# Reshaping a minibinder against an Aquibacillus HPr protein

The starting design was a helical minibinder of 94 residues, set against a largely hydrophobic patch on an HPr family phosphocarrier protein from Aquibacillus. Nothing here rests on binding measurements; every structure and outcome is a prediction.

Target sequence: MYIKEIRVNRFLNAQDIAALTNLASKYVSDITLESKHYKINVKSMLGLLSLVLDKGTEVSIIAKGDDDREAMLAISAFLEEES

Starting binder sequence: MSEVDKLLMRLFNASSDEEAERALREIFEILKKRGEYLAFIRVQIAVVPERGELKDVIMELVNEAVANVKEEEKEDAERVKGRVERLIKKVEAQ

Here is the predicted structure of the unmutated complex.
Amino acid sequence: MYIKEIRVNRFLNAQDIAALTNLASKYVSDITLESKHYKINVKSMLGLLSLVLDKGTEVSIIAKGDDDREAMLAISAFLEEES
Amino acid sequence: MSEVDKLLMRLFNASSDEEAERALREIFEILKKRGEYLAFIRVQIAVVPERGELKDVIMELVNEAVANVKEEEKEDAERVKGRVERLIKKVEAQ
Repeated sequence: MYIKEIRVNRFLNAQDIAALTNLASKYVSDITLESKHYKINVKSMLGLLSLVLDKGTEVSIIAKGDDDREAMLAISAFLEEES
Repeated sequence: MSEVDKLLMRLFNASSDEEAERALREIFEILKKRGEYLAFIRVQIAVVPERGELKDVIMELVNEAVANVKEEEKEDAERVKGRVERLIKKVEAQ
């Protein structure tokens, strides 16, 4: 299991959220974004859109499963990529 | 991919206003049956920039959702509705 705190460093429109969901779906691991007020499955487009993830938002990424290290690297890189 | 996620993709990729409106209304009916009115309102923050032509339908459904949220969600629902309204005005000014 990997846990990492990150700051979202990009703007995320609907197409970016779809891309994030598709990226996460390539991994077997369970991937959760967690903050003080939210706990959302990254493989859920509805969930991600309902978070209203803004640039500068701090979240914890929790990856658990067989490919959790690879999943963590991919998801954190996506969200931390400056845009 | 969940049924709502498929409908969201249909909404964003719709080739006509009628197709987009049908997808939006189906999303609302599913979330309404699940009692997830606040989630419906929040999602409109992403929908308005992509489907500004649906502004009247969006506000019709947002107003119904606000009227039916749980008491503990009412303050958040009103706040997010206000954000949706401001976003609609911003899109209209372009």

Binder helix 1 laid V4, L8, M9 and F12 across a surface formed by target A14, A18, M45, L46 and L49, while its D5 hydrogen-bonded to the backbone of target M45 and L46. From helix 2, L31 also met target L46. Helix 3 placed R42 against target S50, V43 against target L49 and S50, I45 against target V52, and E50 against target A14. On helix 5, R83 formed a salt bridge with target D54.

Each round made substitutions in the template, meaning the best binder design up to that point, and was judged against it.

## Round 1: A46I and E50Y

Substituting A46I and E50Y, both on helix 3, gave a far poorer predicted binder. In the template, A46 had grazed target L49 and E50 had rested against target A14, but the variant could not be placed reliably. Enlarging side chains a helical turn apart may have crowded this face, though either alone could have been responsible.

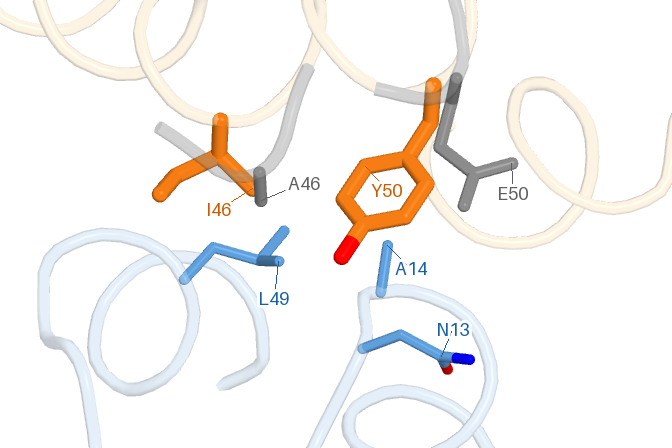
Binder E50Y and A46I near target N13, A14 and L49, with old side chains gray, new ones orange and target residues blue. Here and below, any dashes link polar atoms that lie close in one sampled model; a bond that most other predictions lack is treated as absent in the text.

## Round 2: V43Y and R83K

With V43Y on helix 3 and R83K on helix 5, the modelled interface deteriorated sharply. Y43 kept valine's contact with target L49 but traded target S50 for L46, and K83, although still positive, lost the salt bridge to target D54. Binder I45 and E50 also lost their packing, suggesting that the large ring displaced helix 3.

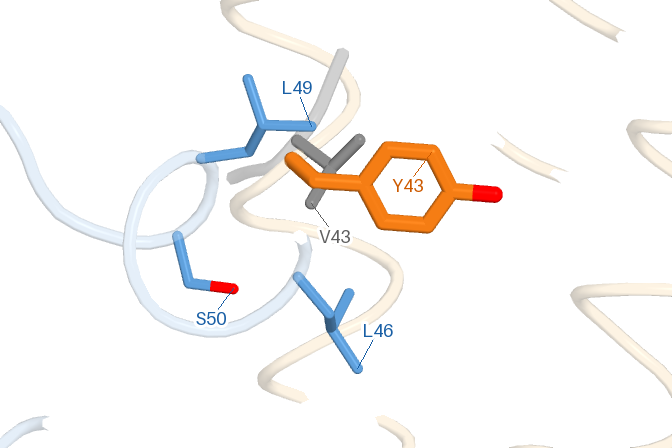
Binder V43Y beside target L46, L49 and S50.

## Round 3: M9L and R42Y

M9L on helix 1 and R42Y on helix 3 made a better predicted binder, which became the template. L9 kept methionine's contact with target M45 but not A18. Y42 covered target S50, as arginine had, and added target V52. An aromatic face against that nonpolar side chain plausibly helped, although L9 may have contributed. The gain came despite binder F12 leaving target M45 and binder V43 leaving target S50.

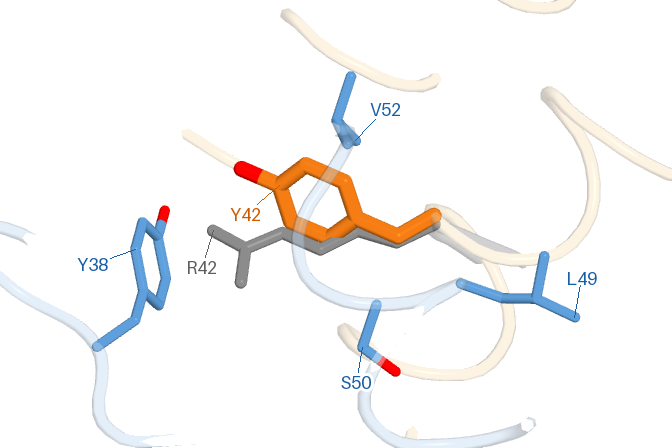
Binder R42Y with target Y38, L49, S50 and V52.

## Round 4: D5H and A46F

Combining D5H on helix 1 with A46F on helix 3 produced a much poorer predicted binder, with no dependable docking geometry. D5 had hydrogen-bonded to the backbone of target M45 and L46, a job well suited to a compact carboxylate. Histidine probably copied it poorly, and phenylalanine may have been too large where A46 had brushed target A14 and L49.

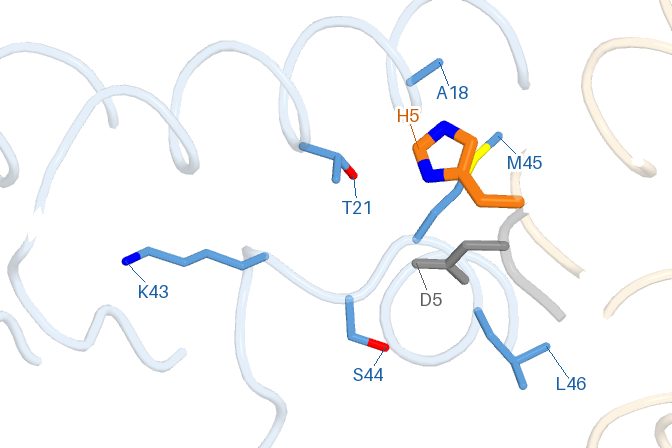
Binder D5H among target A18, T21, K43, S44, M45 and L46.

## Round 5: A39V and D76E

After A39V on helix 3 and D76E on helix 5, the modelled interface improved, and both were carried forward. A39 had only skimmed target S50, whereas V39 joined the binder side chains surrounding target L46. Fuller burial of that leucine seems the likeliest explanation. Position 76 had no persistent target contact before or after, but an indirect contribution could not be excluded.

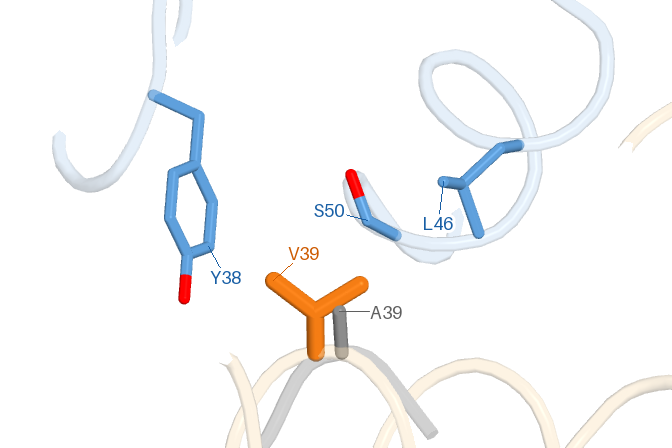
Binder A39V near target Y38, L46 and S50.

## Round 6: F12A and V43N

F12A on helix 1 and V43N on helix 3 yielded a far poorer predicted binder. F12 had spanned target A14 and L49, and V43 had pressed on that same leucine. The variant had no convincing placement, presumably because removing the ring and introducing a polar amide stripped target L49 of hydrophobic cover.

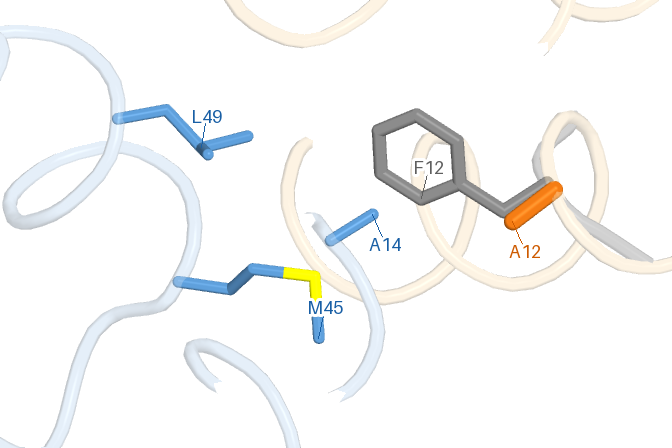
Binder F12A, with the variant laid onto the earlier design's pose, beside target A14, M45 and L49.

## Round 7: L9F and E76D

When L9F on helix 1 accompanied the reversion E76D on helix 5, the modelled interface deteriorated greatly. F9 did not maintain leucine's packing against target M45, and neither acid at position 76 engaged the target steadily. Binder E50 gained a hydrogen bond to target Q15. These modest contact changes did not explain so large a decline.

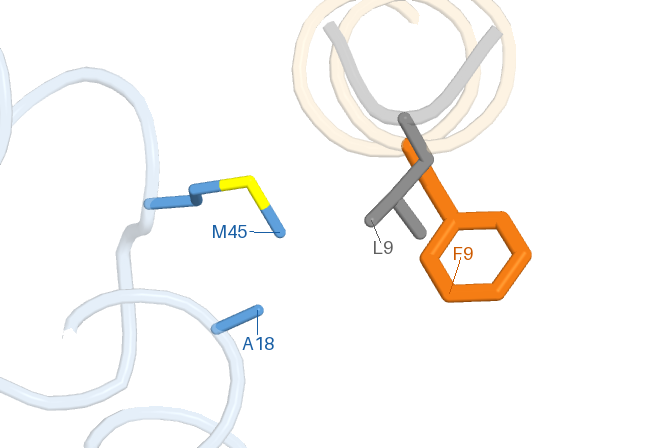
Binder L9F next to target A18 and M45.

## Round 8: L8I and L31A

The variant carrying L8I on helix 1 and L31A on helix 2 was a much poorer predicted binder. I8 still reached target M45, L46 and L49, but A31 fell short of target L46, and renewed contact between binder V43 and target S50 did not compensate. Uncovering target L46 was a likely cost, though isoleucine's branching near the backbone may also have altered the fit.

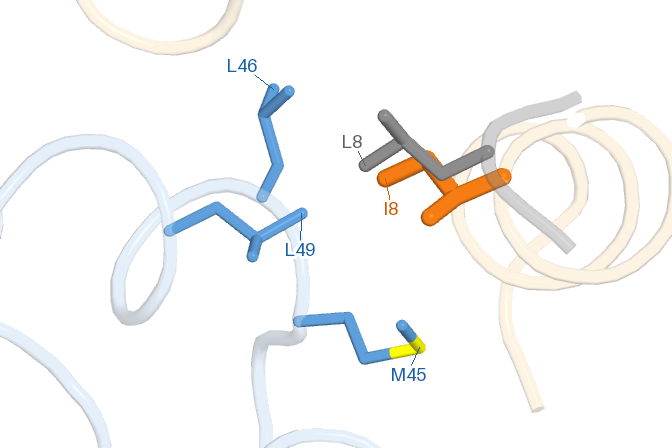
Binder L8I against target M45, L46 and L49.

## Round 9: E50Y and E76Q

Pairing E50Y on helix 3 with E76Q on helix 5 made the modelled interface deteriorate severely. Y50 retained target A14 and added Q15, while position 76 remained without a lasting partner. Elsewhere, binder I45 lost target V52, and binder R83 lost its salt bridge to target D54. Accommodating the ring may have shifted the binder, gaining local contact at the expense of more distant ones.

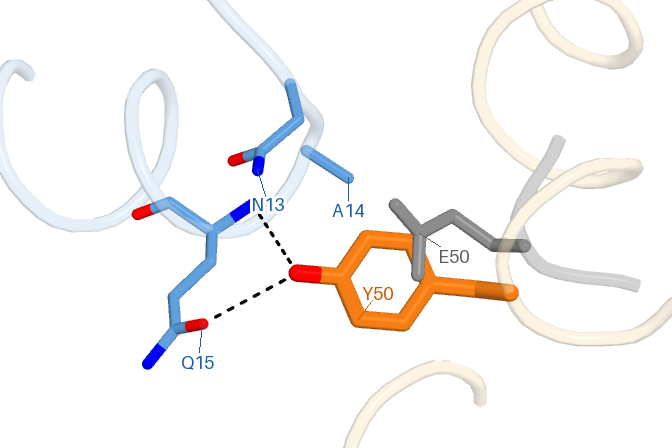
Binder E50Y alongside target N13, A14 and Q15.

## Round 10: D5Y and E50P

D5Y on helix 1 with E50P on helix 3 gave a far poorer predicted binder, whose position on the target was uncertain. Tyrosine removed the carboxylate that had bonded to the backbone of target M45 and L46. Proline, which lacks the amide hydrogen used in helical bonding, may have distorted the site where E50 had met target A14.

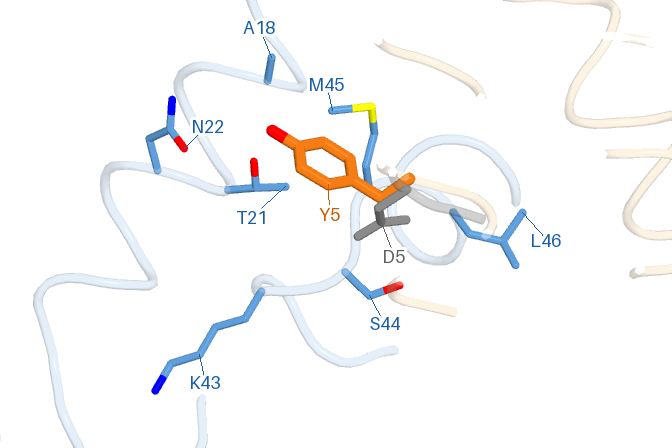
Binder D5Y, with the variant superimposed on the earlier design's pose, among target A18, T21, N22, K43, S44, M45 and L46.

## Round 11: V43L and E50R

The helix 3 substitutions V43L and E50R resulted in a much poorer predicted binder. V43 had sat against target L49 and E50 against target A14, and no trustworthy arrangement emerged for their replacements. Leucine preserved hydrophobicity but changed length and shape, while arginine reversed a charge. Either could have upset the seating of the helix.

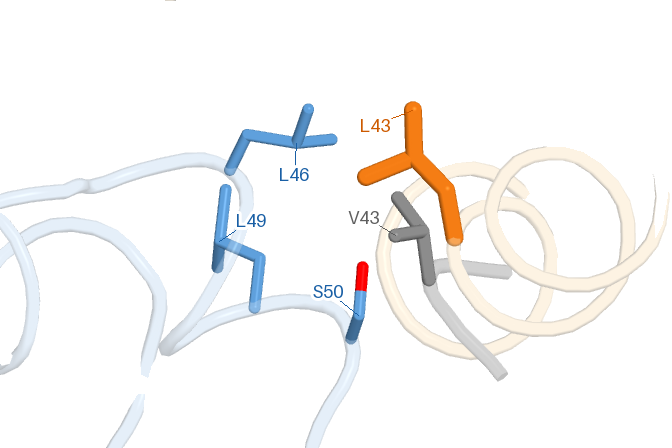
Binder V43L near target L46, L49 and S50.

## Round 12: D5K and E76K

Reversing charges with D5K on helix 1 and E76K on helix 5 left a far poorer predicted binder, without a well-defined complex. E76 had held no steady target contact, so suspicion falls more on position 5. Lysine's ammonium group cannot accept backbone hydrogen bonds as aspartate can, and it may also have been repelled by nearby target K43.

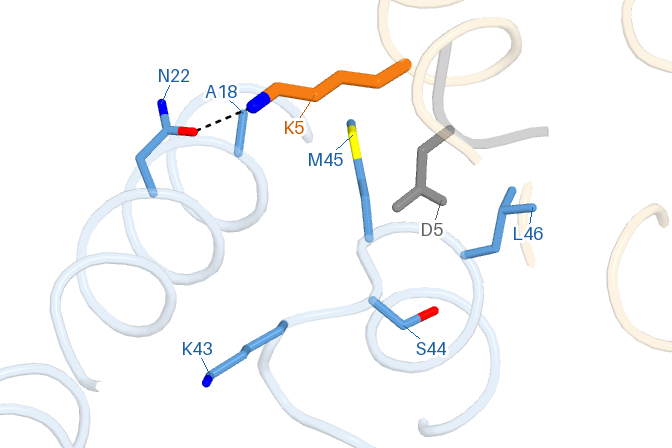
Binder D5K with target A18, N22, K43, S44, M45 and L46.

## Round 13: L31Q and A46V

With L31Q on helix 2 and A46V on helix 3, the modelled interface deteriorated steeply. V46 packed against target A14 and L49, where alanine had only brushed the latter. However, Q31 scarcely reached target L46, which L31 had covered, and binder V39 lost that contact too. A polar amide probably loosened the hydrophobic cluster there, outweighing anything valine added.

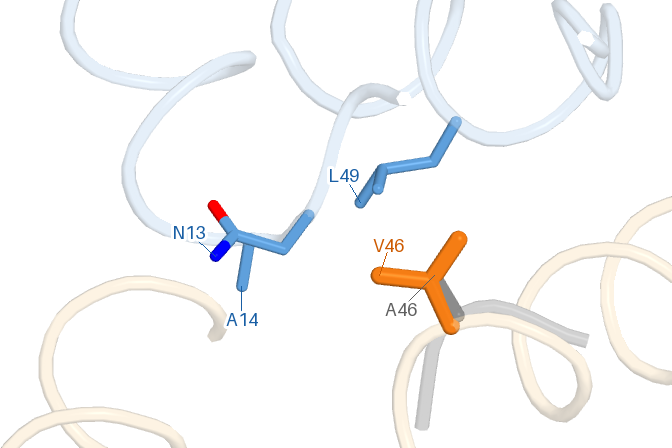
Binder A46V facing target N13, A14 and L49.

## Round 14: L8S and Y42M

L8S on helix 1 and Y42M on helix 3 made a much poorer predicted binder, which could not be positioned with confidence. L8 had lain against target M45, L46 and L49, and Y42 by now covered target Y38 as well as S50 and V52. Small, polar serine likely left a central gap, while flexible methionine lacked the ring's broad face.

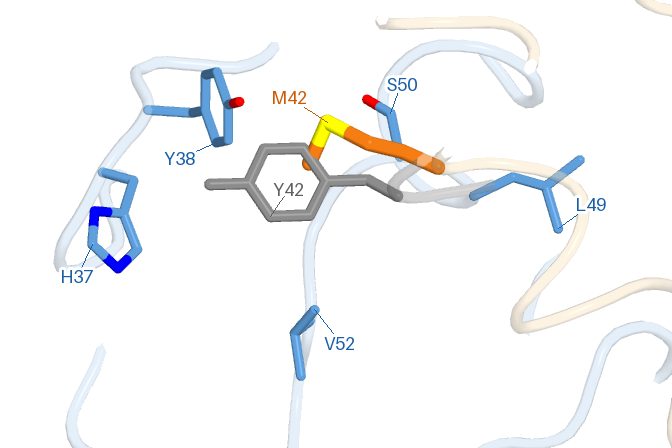
Binder Y42M among target H37, Y38, L49, S50 and V52.

## Round 15: S15K and V43A

Following S15K, in the loop after helix 1, and V43A on helix 3, the modelled interface deteriorated greatly. Position 15 made no stable target contact in either form. A43 only grazed target L46 and L49, losing valine's packing on the latter, and a new hydrogen bond from binder E76 to target Y38 was no remedy. Alanine appeared too small for this site.

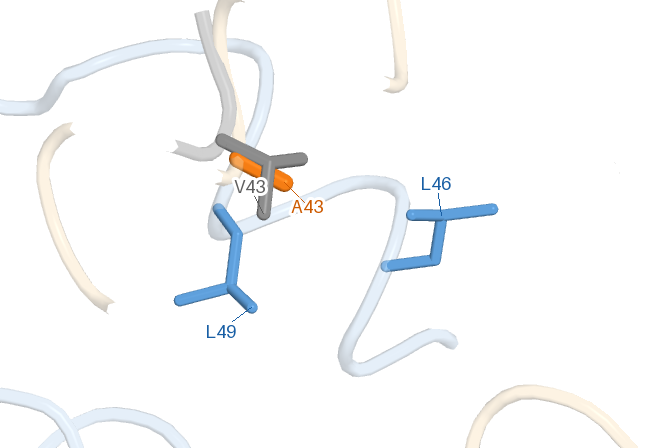
Binder V43A beside target L46 and L49.

## Round 16: A46T and P49Q

The helix 3 substitutions A46T and P49Q produced a better predicted binder, which became the template. Where alanine had skimmed target L49, T46 packed against both target A14 and L49, and binder E50 gained a hydrogen bond to the backbone of target A14. Position 49 had no steady target contact either way, but replacing proline may have regularized the helix, so the credit could not be assigned to either substitution.

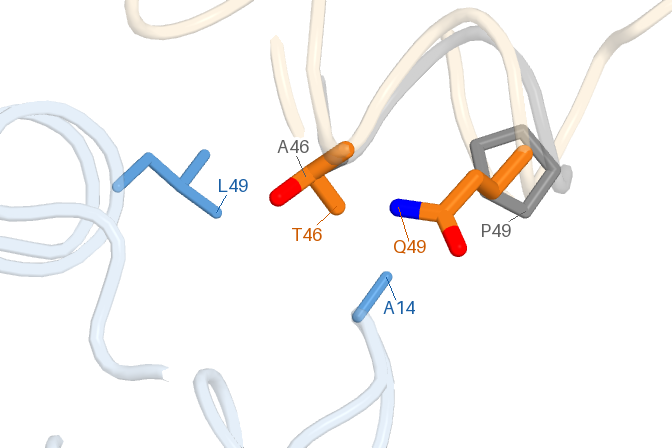
Binder A46T and P49Q with target A14 and L49.

## Round 17: L9F and L38Q

L9F on helix 1 with L38Q on helix 3 left predicted binding essentially unchanged, and the template was retained. F9 again lost leucine's contact with target M45, while Q38, like L38, only brushed target Y38. Phenylalanine was thus tolerated in this setting, suggesting that the decline in round 7 depended on E76D or on other differences between the variants.

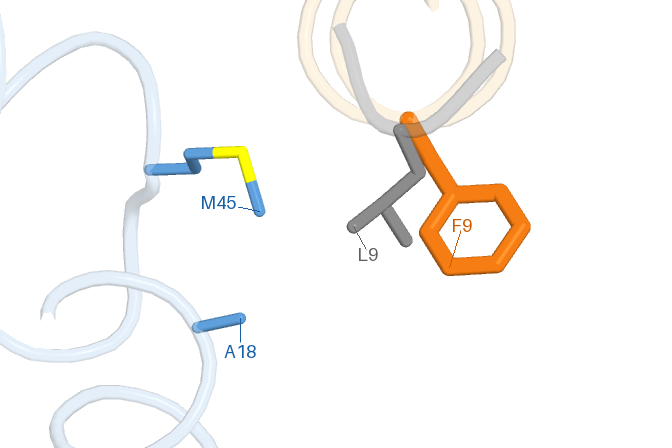
Binder L9F near target A18 and M45.

## Round 18: D5I and R83N

D5I on helix 1 and R83N on helix 5 gave a far poorer predicted binder, with no reliable bound arrangement. Isoleucine's side chain could not reproduce aspartate's hydrogen bonds to the backbone of target M45 and L46, and short, neutral asparagine could not form arginine's salt bridge to target D54. The binder had probably lost polar anchors that helped orient it.

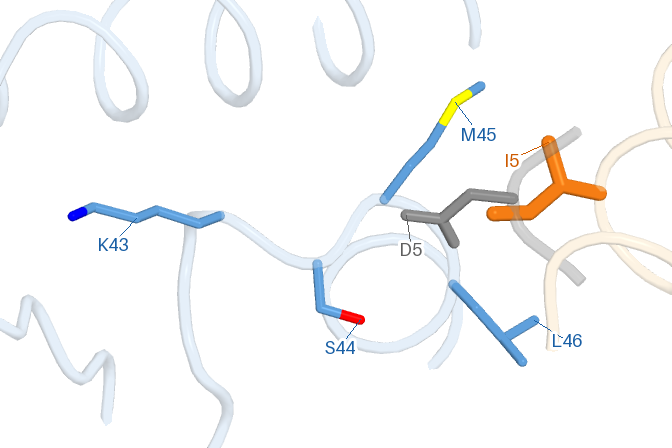
Binder D5I beside target K43, S44, M45 and L46.

## The final design

The best design came from round 16 and carried M9L, A39V, R42Y, A46T, P49Q and D76E. It was a far better predicted binder than the start, with a confidently modelled interface.

Final binder sequence: MSEVDKLLLRLFNASSDEEAERALREIFEILKKRGEYLVFIYVQITVVQERGELKDVIMELVNEAVANVKEEEKEEAERVKGRVERLIKKVEAQ

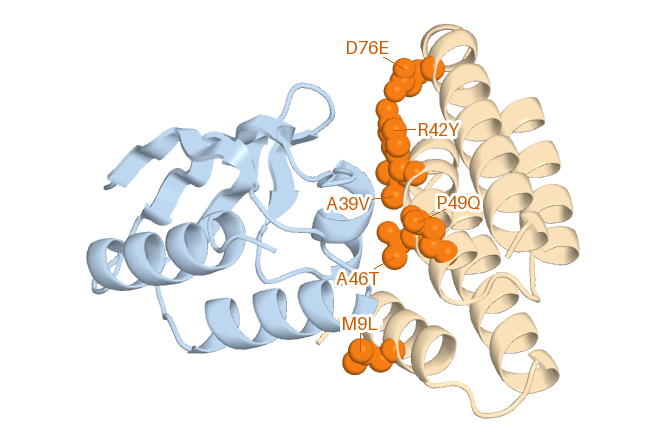
The whole final complex, with the target pale blue, the binder pale orange and side chains that differ from the start as orange spheres.

## What this target wants from a binder

The predictions favored close hydrophobic cover over target M45, L46 and L49. Binder L8 sat at the center, with V4, L31 and V39 around target L46, F12 and V43 on target L49, and L9 on target M45. Position 43 seemed to need valine's size and character, since variants with tyrosine, leucine, asparagine or alanine all fared much worse, though each carried another substitution.

Around that core, the models favored an aromatic Y42, which finally lay across target H37, Y38, S50 and V52, with binder I45 also on target V52. They also favored a compact T46 against target A14 and L49, together with glutamine in place of proline at binder position 49.

The preferred polar anchors were binder D5 on the backbone of target M45 and L46, binder E50 on the backbone of target A14, and binder R83 opposite target D54. Every variant that replaced one was a much poorer predicted binder. With the caution that substitutions always came in pairs, the predictions argued against exchanging these anchors, resizing V43, or putting small or polar side chains at binder positions 8, 12 and 31.